# Side-chain replacements in an antibody against acylphosphatase

The target is acylphosphatase, a small enzyme that hydrolyzes acyl phosphates. The site covers a charged stretch of its beta sheet, along with part of a helix and the neighboring loops. The binder is an antibody Fv, made of a heavy and a light variable domain. Nothing here is measured: structures and effects on binding all come from computational prediction.

Target sequence: MSDRPCRRFRVTGRVQGVWFRASTRREAERLGLSGRAVNLADGSVEVVAAGPQAALDALAAWLRRGPPMARVESVDAEDHPDPGMQGFETG

Starting antibody: VH: QVQLVQSGAEVKKPGASVKVSCKASGYTFTNYSIHWVRQAPGQGLEWMGRIAPDNGVAKYAPRLQDRVTMTRDTSTSTVYMELSSLRSEDTAVYYCARGNSRSGGYWGQGTTVTVSS VL: DVVMTQSPLSLPVTLGQPASISCKSSQSLLSKFGNYGLNWFQQRPGQSPRRLIYWASKRVSGVPDRFSGSGSGTDFTLKISRVEAEDVGVYYCMQDLSLSRTFGQGTRLEIK

This is the structural model for those sequences.
């Protein structure tokens, strides 16, 4: 299996309890990306997404804004090995 | 071709500051965070912090947060790490790195900083 | 701050024999998605570190299958089933569950 482009994001700010993960899934599905979004104990959201680079760039731009009720302070991004997920999940 | 090219070696006295640069090329600079890691002679890797280059928000290792500052210049695709109040224990090779991917990540060539009285 | 402790720090191994490296974290590395934010890196002499294992047990594409990771909670292990000459170097565990990353001290693997 070829290794798709994959990116790990860490999103900080007021990003939990504001539909961030659900909105991220919706946007990722619209962009044709696989992966997952998870709330972390420190209040941040981790997003791992795999698919075309242009789609990953679009997701990155969306994450800097987030859903209307979110307040995003920072988005860290790095390359990540492709875990091979086929859909987009939340956790 | 992704490259991270760092500034040259520095020799400093205790109490001084050092500022190391890391120029990125071969990718969209604002899409990836840059981390700084150092390795003292004969020692392991120590994470110093990272900077999100699109807005310049940095996070530092707690043991260094009082002495380290990371900044960036998006017009030159360059990040900077400044360490103040240098001690002999800060003698190390300092690396910038862009994430860690399947090929071992993208690391600068390293910058040797020597702190000697 | 999450402290990562490796053992042993020096690991001489006969070529073709197995090697095992332990890493312990000061707190659980389990995420709410059920994976662990635990990575293993290899630094060959004169080279930058490279990731071998992510999520405690997942092998990065292109890493030989003689490398395997295991563990849960706070206790993790990297194993090499048959050490080859190219495996000489220093191995680090690293946690990236928190925004602050931390490395273990490193384990120097040498052929004796």
């Amino acid at each position: 299996m070829s290794d798709r482009p994959c990116r790990r994001f860490r999103v900080t700010g007021r990003v939990q309890g504001v539909w961030f993960r659900a909105s991220t899934r919706r946007e990722a599905e619209r962009l044709g990306l696989s992966g997952r979004a998870v709330n972390l104990a420190d209040g941040s959201v981790e997003v791992v997404a795999a698919g075309p680079q242009a789609a990953l760039d679009a997701l990155a731009a969306w994450l800097r804004r987030g859903p209307p009720m979110a307040r995003v302070e920072s988005v860290d991004a790095e390359d990540h090995p492709d875990p091979g997920m086929q859909g987009f999940e939340t956790g | 071709q992704v490259q991270l090219v760092q500034s040259g070696a520095e020799v400093k006295k205790p109490g001084a500051s050092v500022k190391v640069s890391c120029k990125a090329s071969g990718y969209t600079f604002t899409n990836y965070s840059i981390h700084w890691v150092r390795q003292a002679p004969g020692q392991g890797l120590e994470w110093m912090g990272r900077i999100a280059p699109d807005n310049g928000v940095a996070k530092y290792a707690p043991r260094l947060q009082d002495r380290v500052t990371m900044t960036r210049d998006t017009s030159t695709s360059t990040v900077y790490m400044e360490l103040s109040s240098l001690r002999s224990e800060d003698t190390a090779v300092y690396y910038c790195a862009r994430g860690n991917s399947r090929s071992g990540g993208y690391w600068g060539q390293g910058t040797t900083v020597t702190v000697s009285s | 701050d999450v402290v990562m402790t490796q053992s042993p720090l020096s690991l001489p191994v006969t070529l073709g024999q197995p090697a095992s490296i332990s890493c312990k974290s000061s707190q659980s590395l389990l995420s709410k998605f059920g994976n662990y934010g635990l990575n293993w890196f290899q630094q060959r002499p004169g080279q930058s570190p490279r990731r071998l294992i992510y999520w405690a047990s997942k092998r990065v594409s292109g890493v030989p299958d003689r490398f395997s990771g295991s563990g849960s909670g706070t206790d993790f292990t990297l194993k090499i089933s048959r050490v080859e000459a190219e495996d000489v170097g220093v191995y680090y565990c690293m946690q990236d569950l928190s925004l602050s990353r931390t490395f273990g001290q490193g384990t120097r693997l040498e052929i004796k």

Numbering is sequential along each chain and follows no antibody scheme. Each step modifies the running best and is compared with it.

## Heavy CDR-H1 and the light chain surface

Step 1 combines N to D at heavy position 31 with D to Q at light position 96. In the prediction, the pair seems to hurt binding badly. Beforehand, heavy N31 hydrogen bonds to target D57, while light D96 bonds through its backbone to target R8 and lies near the like-charged target E78. The variant cannot be placed on the target reliably, so its contacts are unknown. An aspartate facing target D57 could be repelled, but this step cannot separate the two replacements. The starting design remains the running best.

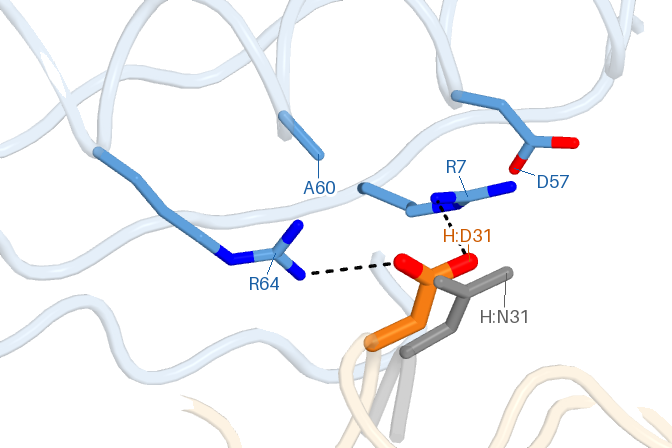
N to D at heavy position 31, with the old side chain in gray, the new one in orange, and target R7, D57, A60 and R64 in blue. Throughout, dashed lines are the polar contacts of just the one model drawn; only those that persist from model to model count as bonds in the text.

Step 2 makes Y to E at light position 54 and S to G at light position 61. The model expects binding to hold. Light Y54, a framework residue, rests against target H80 and P81 and bonds to the backbone of target D82; glutamate keeps only the P81 contact. Light position 61 loses a glancing touch with target D3, and heavy H35 gains a hydrogen bond to target E78, which may offset the losses. Neither replacement is kept.

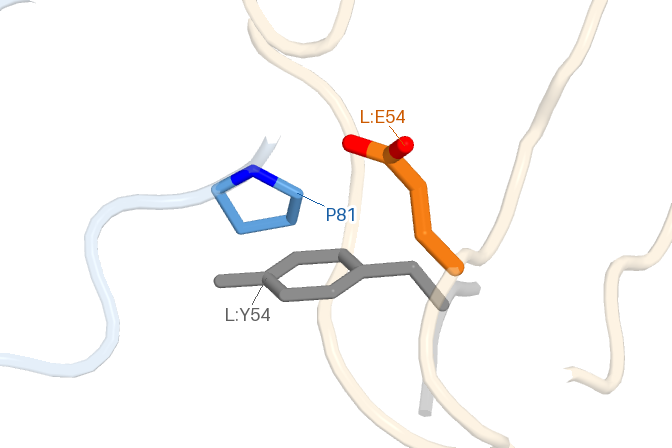
Y to E at light position 54 beside target P81, with the old binder laid onto the new pose.

Step 3 is L to G at light position 99, in CDR-L3. Its predicted effect on binding is unfavorable. Leucine lies against target R10, whereas glycine only grazes target R10 and D42. Light S98 gains a backbone hydrogen bond to target R10, but this apparently cannot substitute for a nonpolar side chain along the arginine. The leucine stays.

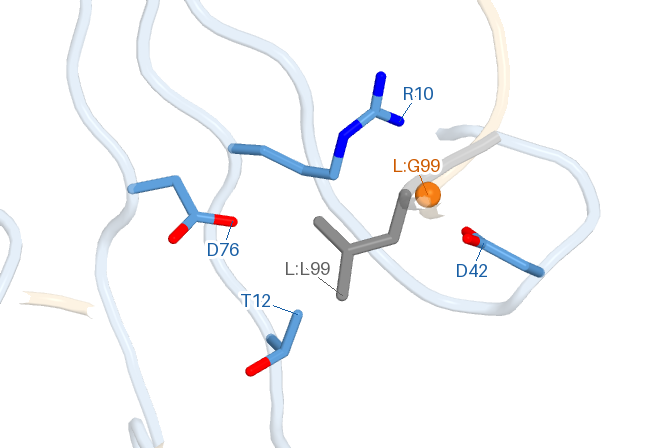
L to G at light position 99, with target R10, T12, D42 and D76.

Step 4 is G to Y at light position 37, in CDR-L1. Here the replacement raises modelled affinity. Glycine has no lasting contact with the target, while tyrosine lies against target R8 and hydrogen bonds to target H80. Two backbone bonds also appear, from heavy T30 to target R64 and from light L97 to target R8. The ring probably fills unused space, offering a flat face to the arginine and a polar tip to the histidine. This variant becomes the running best.

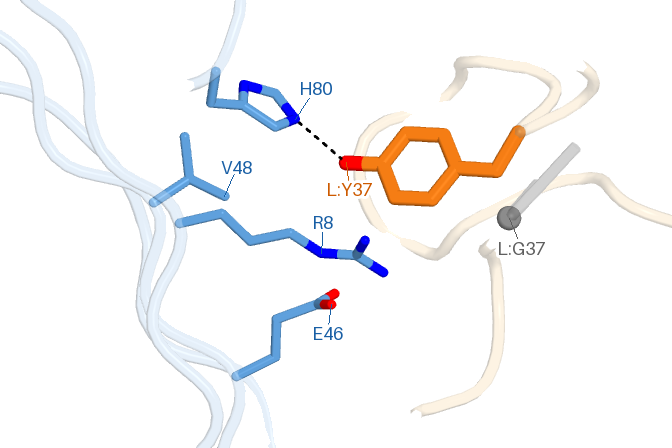
G to Y at light position 37, with target R8, E46, V48 and H80.

Step 5 pairs R to E at heavy position 102, in CDR-H3, with Y to G at light position 37. Together they seem to weaken predicted binding. Heavy position 102 still touches target P81, but its salt bridge with target D3 turns into a meeting of two negative charges. Light position 37 gives up target R8 and H80, and light L97 loses its bond to target R8, although light D96 gains a salt bridge there. Undoing step 4 probably costs something, and the share due to charge reversal is unknown. Both replacements are dropped.

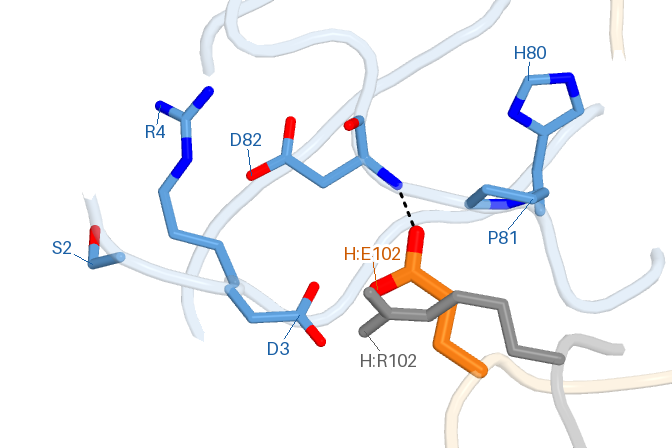
R to E at heavy position 102, with nearby target residues including D3, H80 and P81.

Step 6 is Y to L at light position 54. For this replacement, binding is expected to fall. Both side chains sit against target P81, so the contacts do not explain the loss. A strict need for a ring is doubtful, since glutamate is tolerated within the pair in step 2. Light Y54 stays.

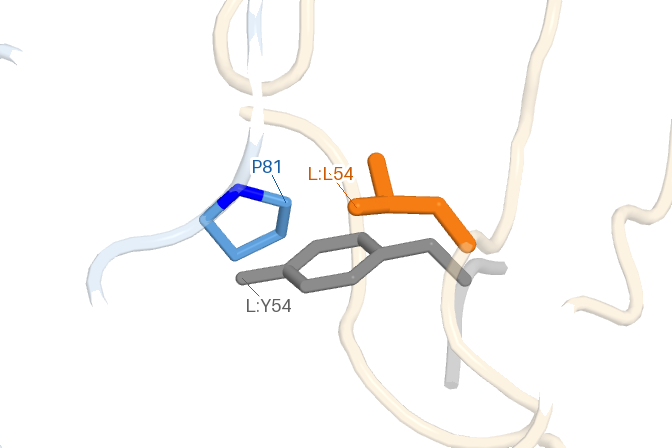
Y to L at light position 54, next to target P81.

## Heavy CDR-H2 and the strand around target V75

Step 7 makes D to Y at heavy position 54 and K to G at light position 32. The computed effect on binding is favorable. Heavy D54 forms a salt bridge with target R64. Tyrosine gives up that charge pair but still lies against the arginine, and it also reaches target V75, touching it and hydrogen bonding to its backbone. Light G32 keeps the backbone bond to target R36 and loses the lysine's contact with target V38. The added contacts suggest that the tyrosine matters, though the replacements are not isolated here. Both enter the running best.

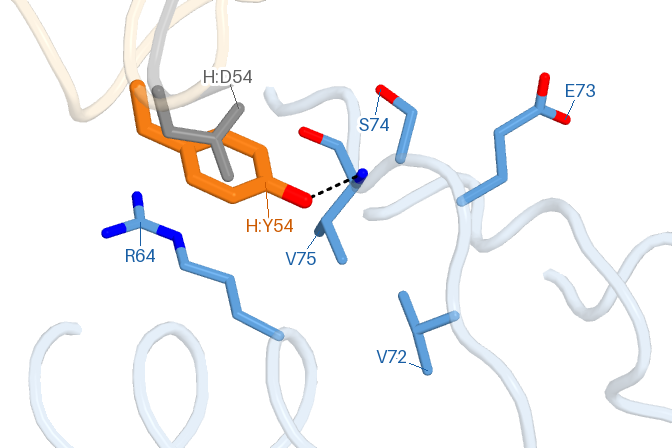
D to Y at heavy position 54, with target R64 and V72 through V75.

Step 8 is Y to S at heavy position 54. It lowers this binder's predicted affinity. Serine still touches target R64, but both contacts with target V75 disappear. With light G32 unchanged, this isolates the value of tyrosine over serine: a hydroxyl on a short side chain apparently cannot reach the strand. The tyrosine stays.

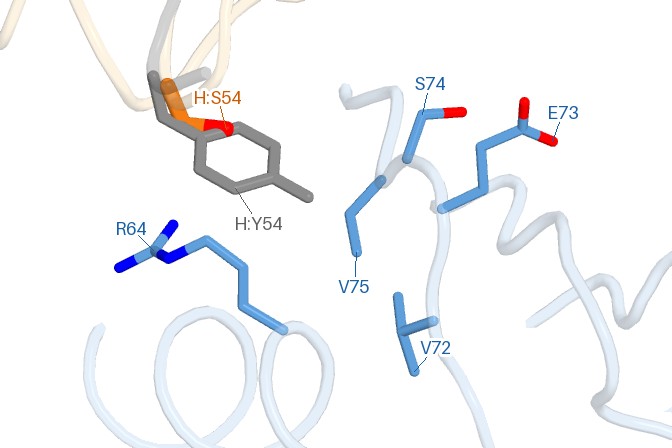
Y to S at heavy position 54, with target R64 and V72 through V75.

Step 9 combines Y to H at heavy position 54 with N to L at heavy position 55. As modelled, the pair seems to hurt binding. Histidine touches and hydrogen bonds to target R64 but misses target V75. Leucine has no polar group to repeat the asparagine's bond to the backbone of target E73, and merely brushes that residue. Two bonds to the strand go at once, and either loss could matter. The pair is discarded.

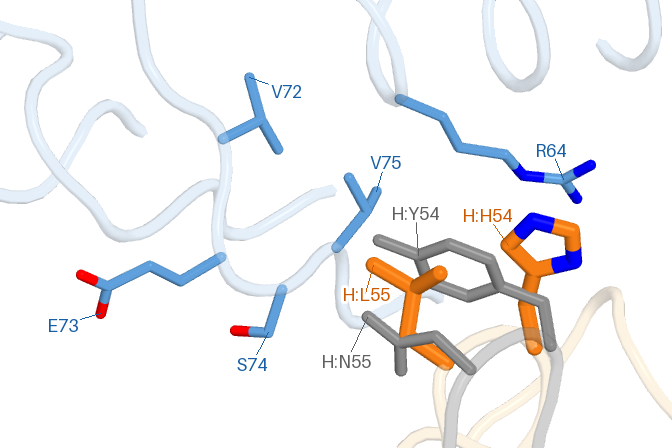
Y to H at heavy position 54 and N to L at heavy position 55, with target R64 and V72 through V75.

Step 10 makes Y to E at heavy position 54 and N to I at heavy position 100. The model expects binding to fall. Glutamate restores a salt bridge with target R64 at the expense of the target V75 contacts. In CDR-H3, heavy N100 sits against target D79, while isoleucine only skims target E78, D79 and H80. The result fits the idea that reaching the strand is worth more than pairing with the arginine, but the isoleucine may contribute too. Neither is kept.

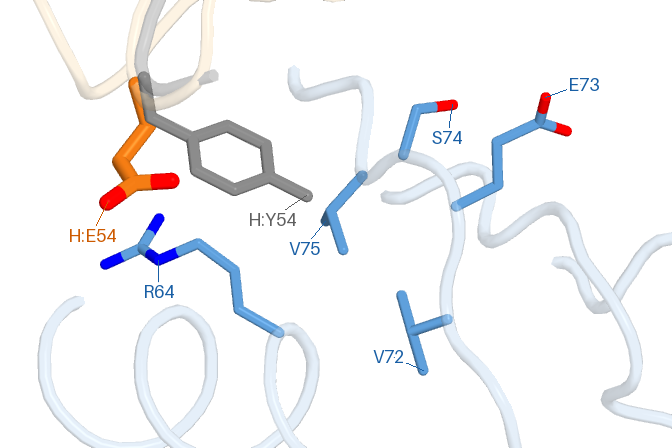
Y to E at heavy position 54, with target R64 and V72 through V75.

Step 11 pairs A to D at heavy position 52 with G to F at light position 32. The predicted effect on binding is roughly null. Where alanine makes only faint contact with the strand, aspartate forms a salt bridge with target R64, touches target S74 and bonds to the backbone of target V75. Meanwhile heavy Y54 loses both contacts with target V75, heavy T30 loses its bond to target R64, and light position 32 loses its bond to target R36. Gains and losses plausibly cancel, with heavy positions 52 and 54 competing for one partner. The running best is unchanged.

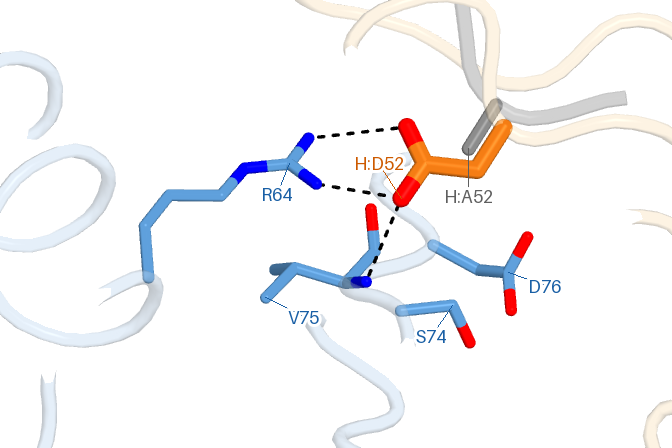
A to D at heavy position 52, with target R64, S74, V75 and D76.

## The heavy chain around target D79 and P81

Step 12 is R to S at heavy position 102. It leaves computed affinity about where it is. Serine keeps neither the salt bridge with target D3 nor the contact with target P81. Elsewhere, heavy Y32 lets go of target D79, and light F33 shifts from target P83 to target V38, T90 and G91. The salt bridge looks dispensable, perhaps because it involves the target's chain end, or because the shift compensates. The serine is not carried forward.

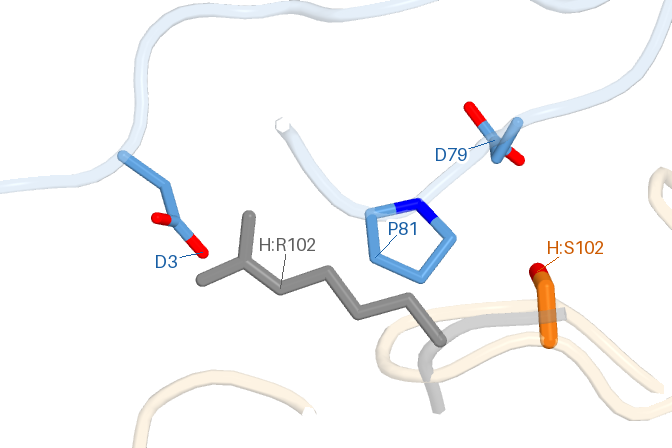
R to S at heavy position 102, with target D3, D79 and P81.

Step 13 is Y to F at heavy position 32, in CDR-H1. It seems not to matter for predicted binding. Removing the hydroxyl removes hydrogen bonds to target R7 and D79, while the ring still rests on target R7, E78 and D79. Those bonds may add little because water can satisfy the same charged groups. Heavy Y32 stays.

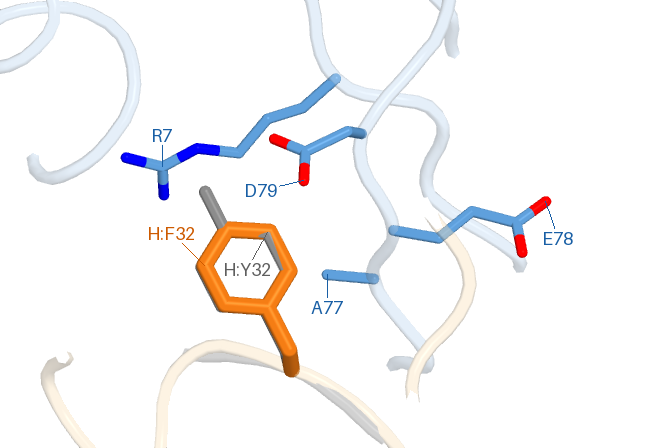
Y to F at heavy position 32, with target R7, A77, E78 and D79.

Step 14 is R to E at heavy position 98, at the base of CDR-H3. Binding is expected to hold. The salt bridge with target D79 is lost, glutamate finds no stable partner, and heavy Y32 picks up a contact with target A77. The reversed charge may be tolerated because the shorter side chain stays clear of the target's acid. The running best keeps its arginine.

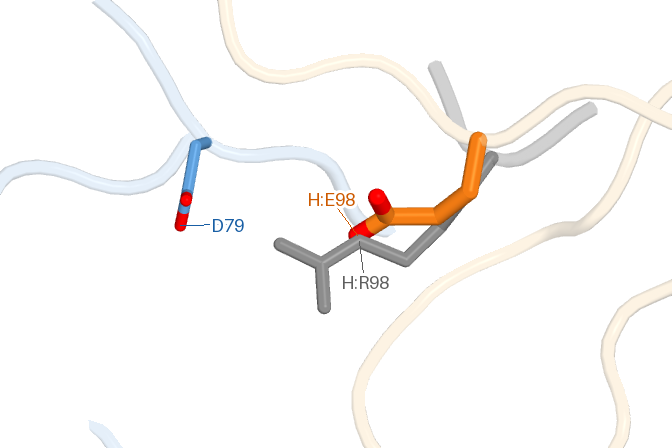
R to E at heavy position 98, with target D79.

## CDR-L3 and the heavy loops along the target's sheet

Step 15 makes V to T at heavy position 57 and D to Q at light position 96. The modelled effect on binding is about neutral. Threonine, similar in shape to valine, keeps the contact with target S74. Glutamine keeps the backbone bond to target R8 and removes a negative charge near target E78. Heavy G99 and R102 gain bonds to the backbones of target D79 and H80, respectively. Tolerance of the glutamine casts suspicion on heavy D31 in step 1, though the surrounding design differs. Neither replacement is kept.

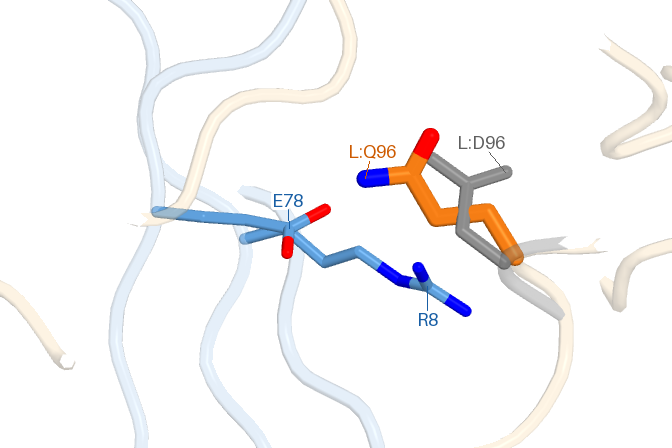
D to Q at light position 96, with target R8 and E78.

Step 16 is R to Y at light position 101. It raises the antibody's predicted affinity. Arginine forms a salt bridge with target E78 but also puts a positive charge beside target R8. Tyrosine hydrogen bonds to the same glutamate without that charge. Light L99 gains contacts with target R8 and E78, and heavy S33 gains a bond to the backbone of target A77. Less repulsion and closer packing are likely reasons for the gain. This variant becomes the running best.

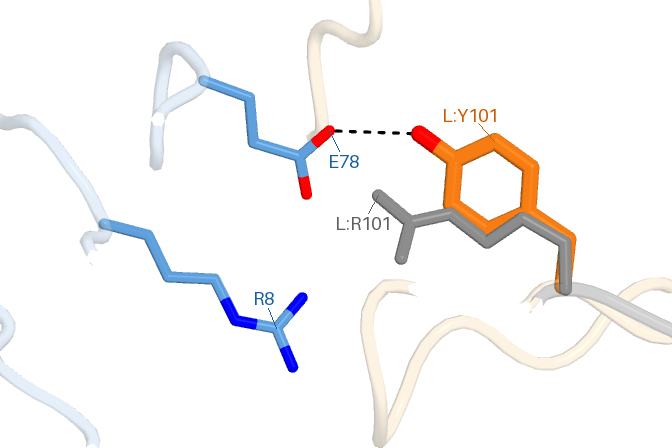
R to Y at light position 101, with target R8 and E78.

Step 17 is Y to I at heavy position 54. In the model, it appears to hurt binding. Isoleucine lies against target R64 but neither touches nor bonds to target V75, and heavy T30 loses its bond to target R64. New contacts from heavy A52 to target D76 and from heavy R102 to the backbone of target R4 do not make up the difference. Nonpolar bulk seems insufficient without tyrosine's reach and polar tip. The tyrosine stays.

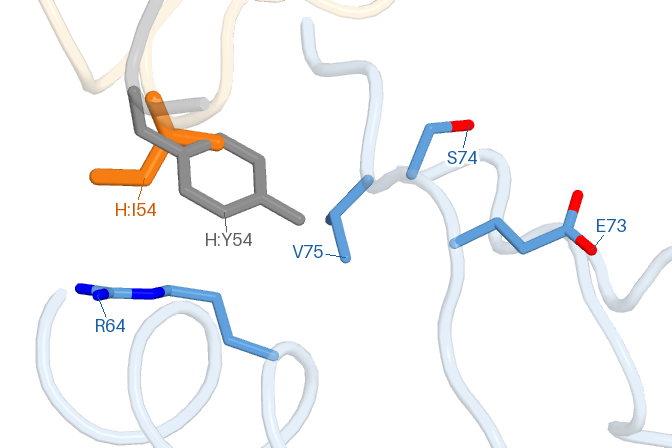
Y to I at heavy position 54, with target R64, E73, S74 and V75.

Step 18 is G to K at heavy position 99. The model expects binding to stay about level. Glycine hardly meets the target, whereas lysine lies against target E78 and forms a salt bridge with it. It also approaches the like-charged target R8. Heavy Y32 gains a bond to target R7 and heavy S101 a contact with target H80, but heavy S33 loses a bond to target A77 and heavy N100 loses hold of target D79. These exchanges appear to balance, and the lysine is not kept.

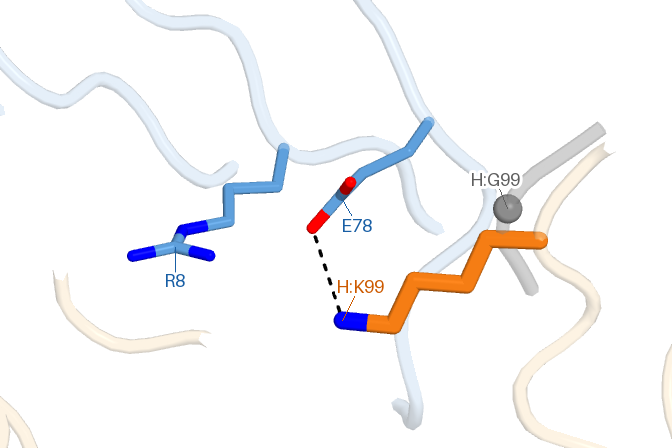
G to K at heavy position 99, with target R8 and E78.

## The whole interface

The best design overall comes from step 16. It carries D to Y at heavy position 54, K to G at light position 32, G to Y at light position 37 and R to Y at light position 101. It is predicted to bind far better than the start, and its interface is modelled with confidence.

Final antibody: VH: QVQLVQSGAEVKKPGASVKVSCKASGYTFTNYSIHWVRQAPGQGLEWMGRIAPYNGVAKYAPRLQDRVTMTRDTSTSTVYMELSSLRSEDTAVYYCARGNSRSGGYWGQGTTVTVSS VL: DVVMTQSPLSLPVTLGQPASISCKSSQSLLSGFGNYYLNWFQQRPGQSPRRLIYWASKRVSGVPDRFSGSGSGTDFTLKISRVEAEDVGVYYCMQDLSLSYTFGQGTRLEIK

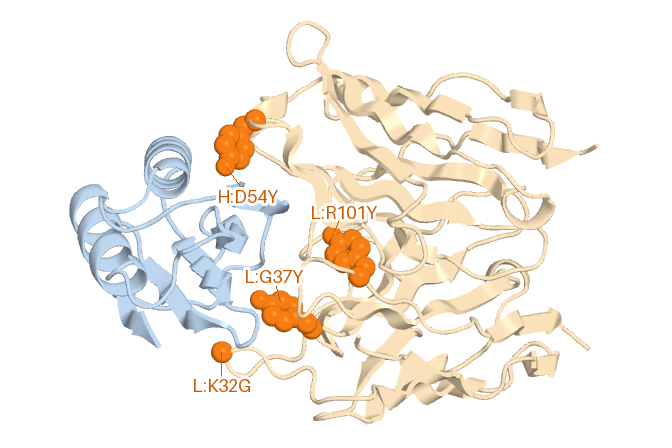
The final complex, with the target in pale blue, the binder in pale orange, and side chains that differ from the start as orange spheres.

The predictions favor a binder that follows the target strand from E73 to D79 and bonds to its backbone through heavy S33, Y54 and N55, with heavy R50 pairing with target D76. Heavy S33 and R50 are untested, so their importance rests on contacts alone.

Three positions favor tyrosine, a long, uncharged side chain that can hydrogen bond. At heavy 54 it spans target R64 and V75, at light 37 it joins target R8 and H80, and at light 101 it engages target E78 without bringing a positive charge to target R8. Light 99 favors leucine's packing over glycine, and light 54 favors tyrosine over leucine. Heavy 31 is most safely left as asparagine, and the contribution of light G32 is unresolved.

Salt bridges count for less than this charged site might suggest: those of heavy R98 and R102 can each go with little predicted change, as can the hydroxyl of heavy Y32, and new ones at heavy 52 and 99 come with no net gain. The predictions argue against giving up the bonds to the strand's backbone or stripping away the side chains that cover target R8 and R10. More tentatively, since the evidence comes from paired replacements, they also argue against placing acids opposite target D57 or D3.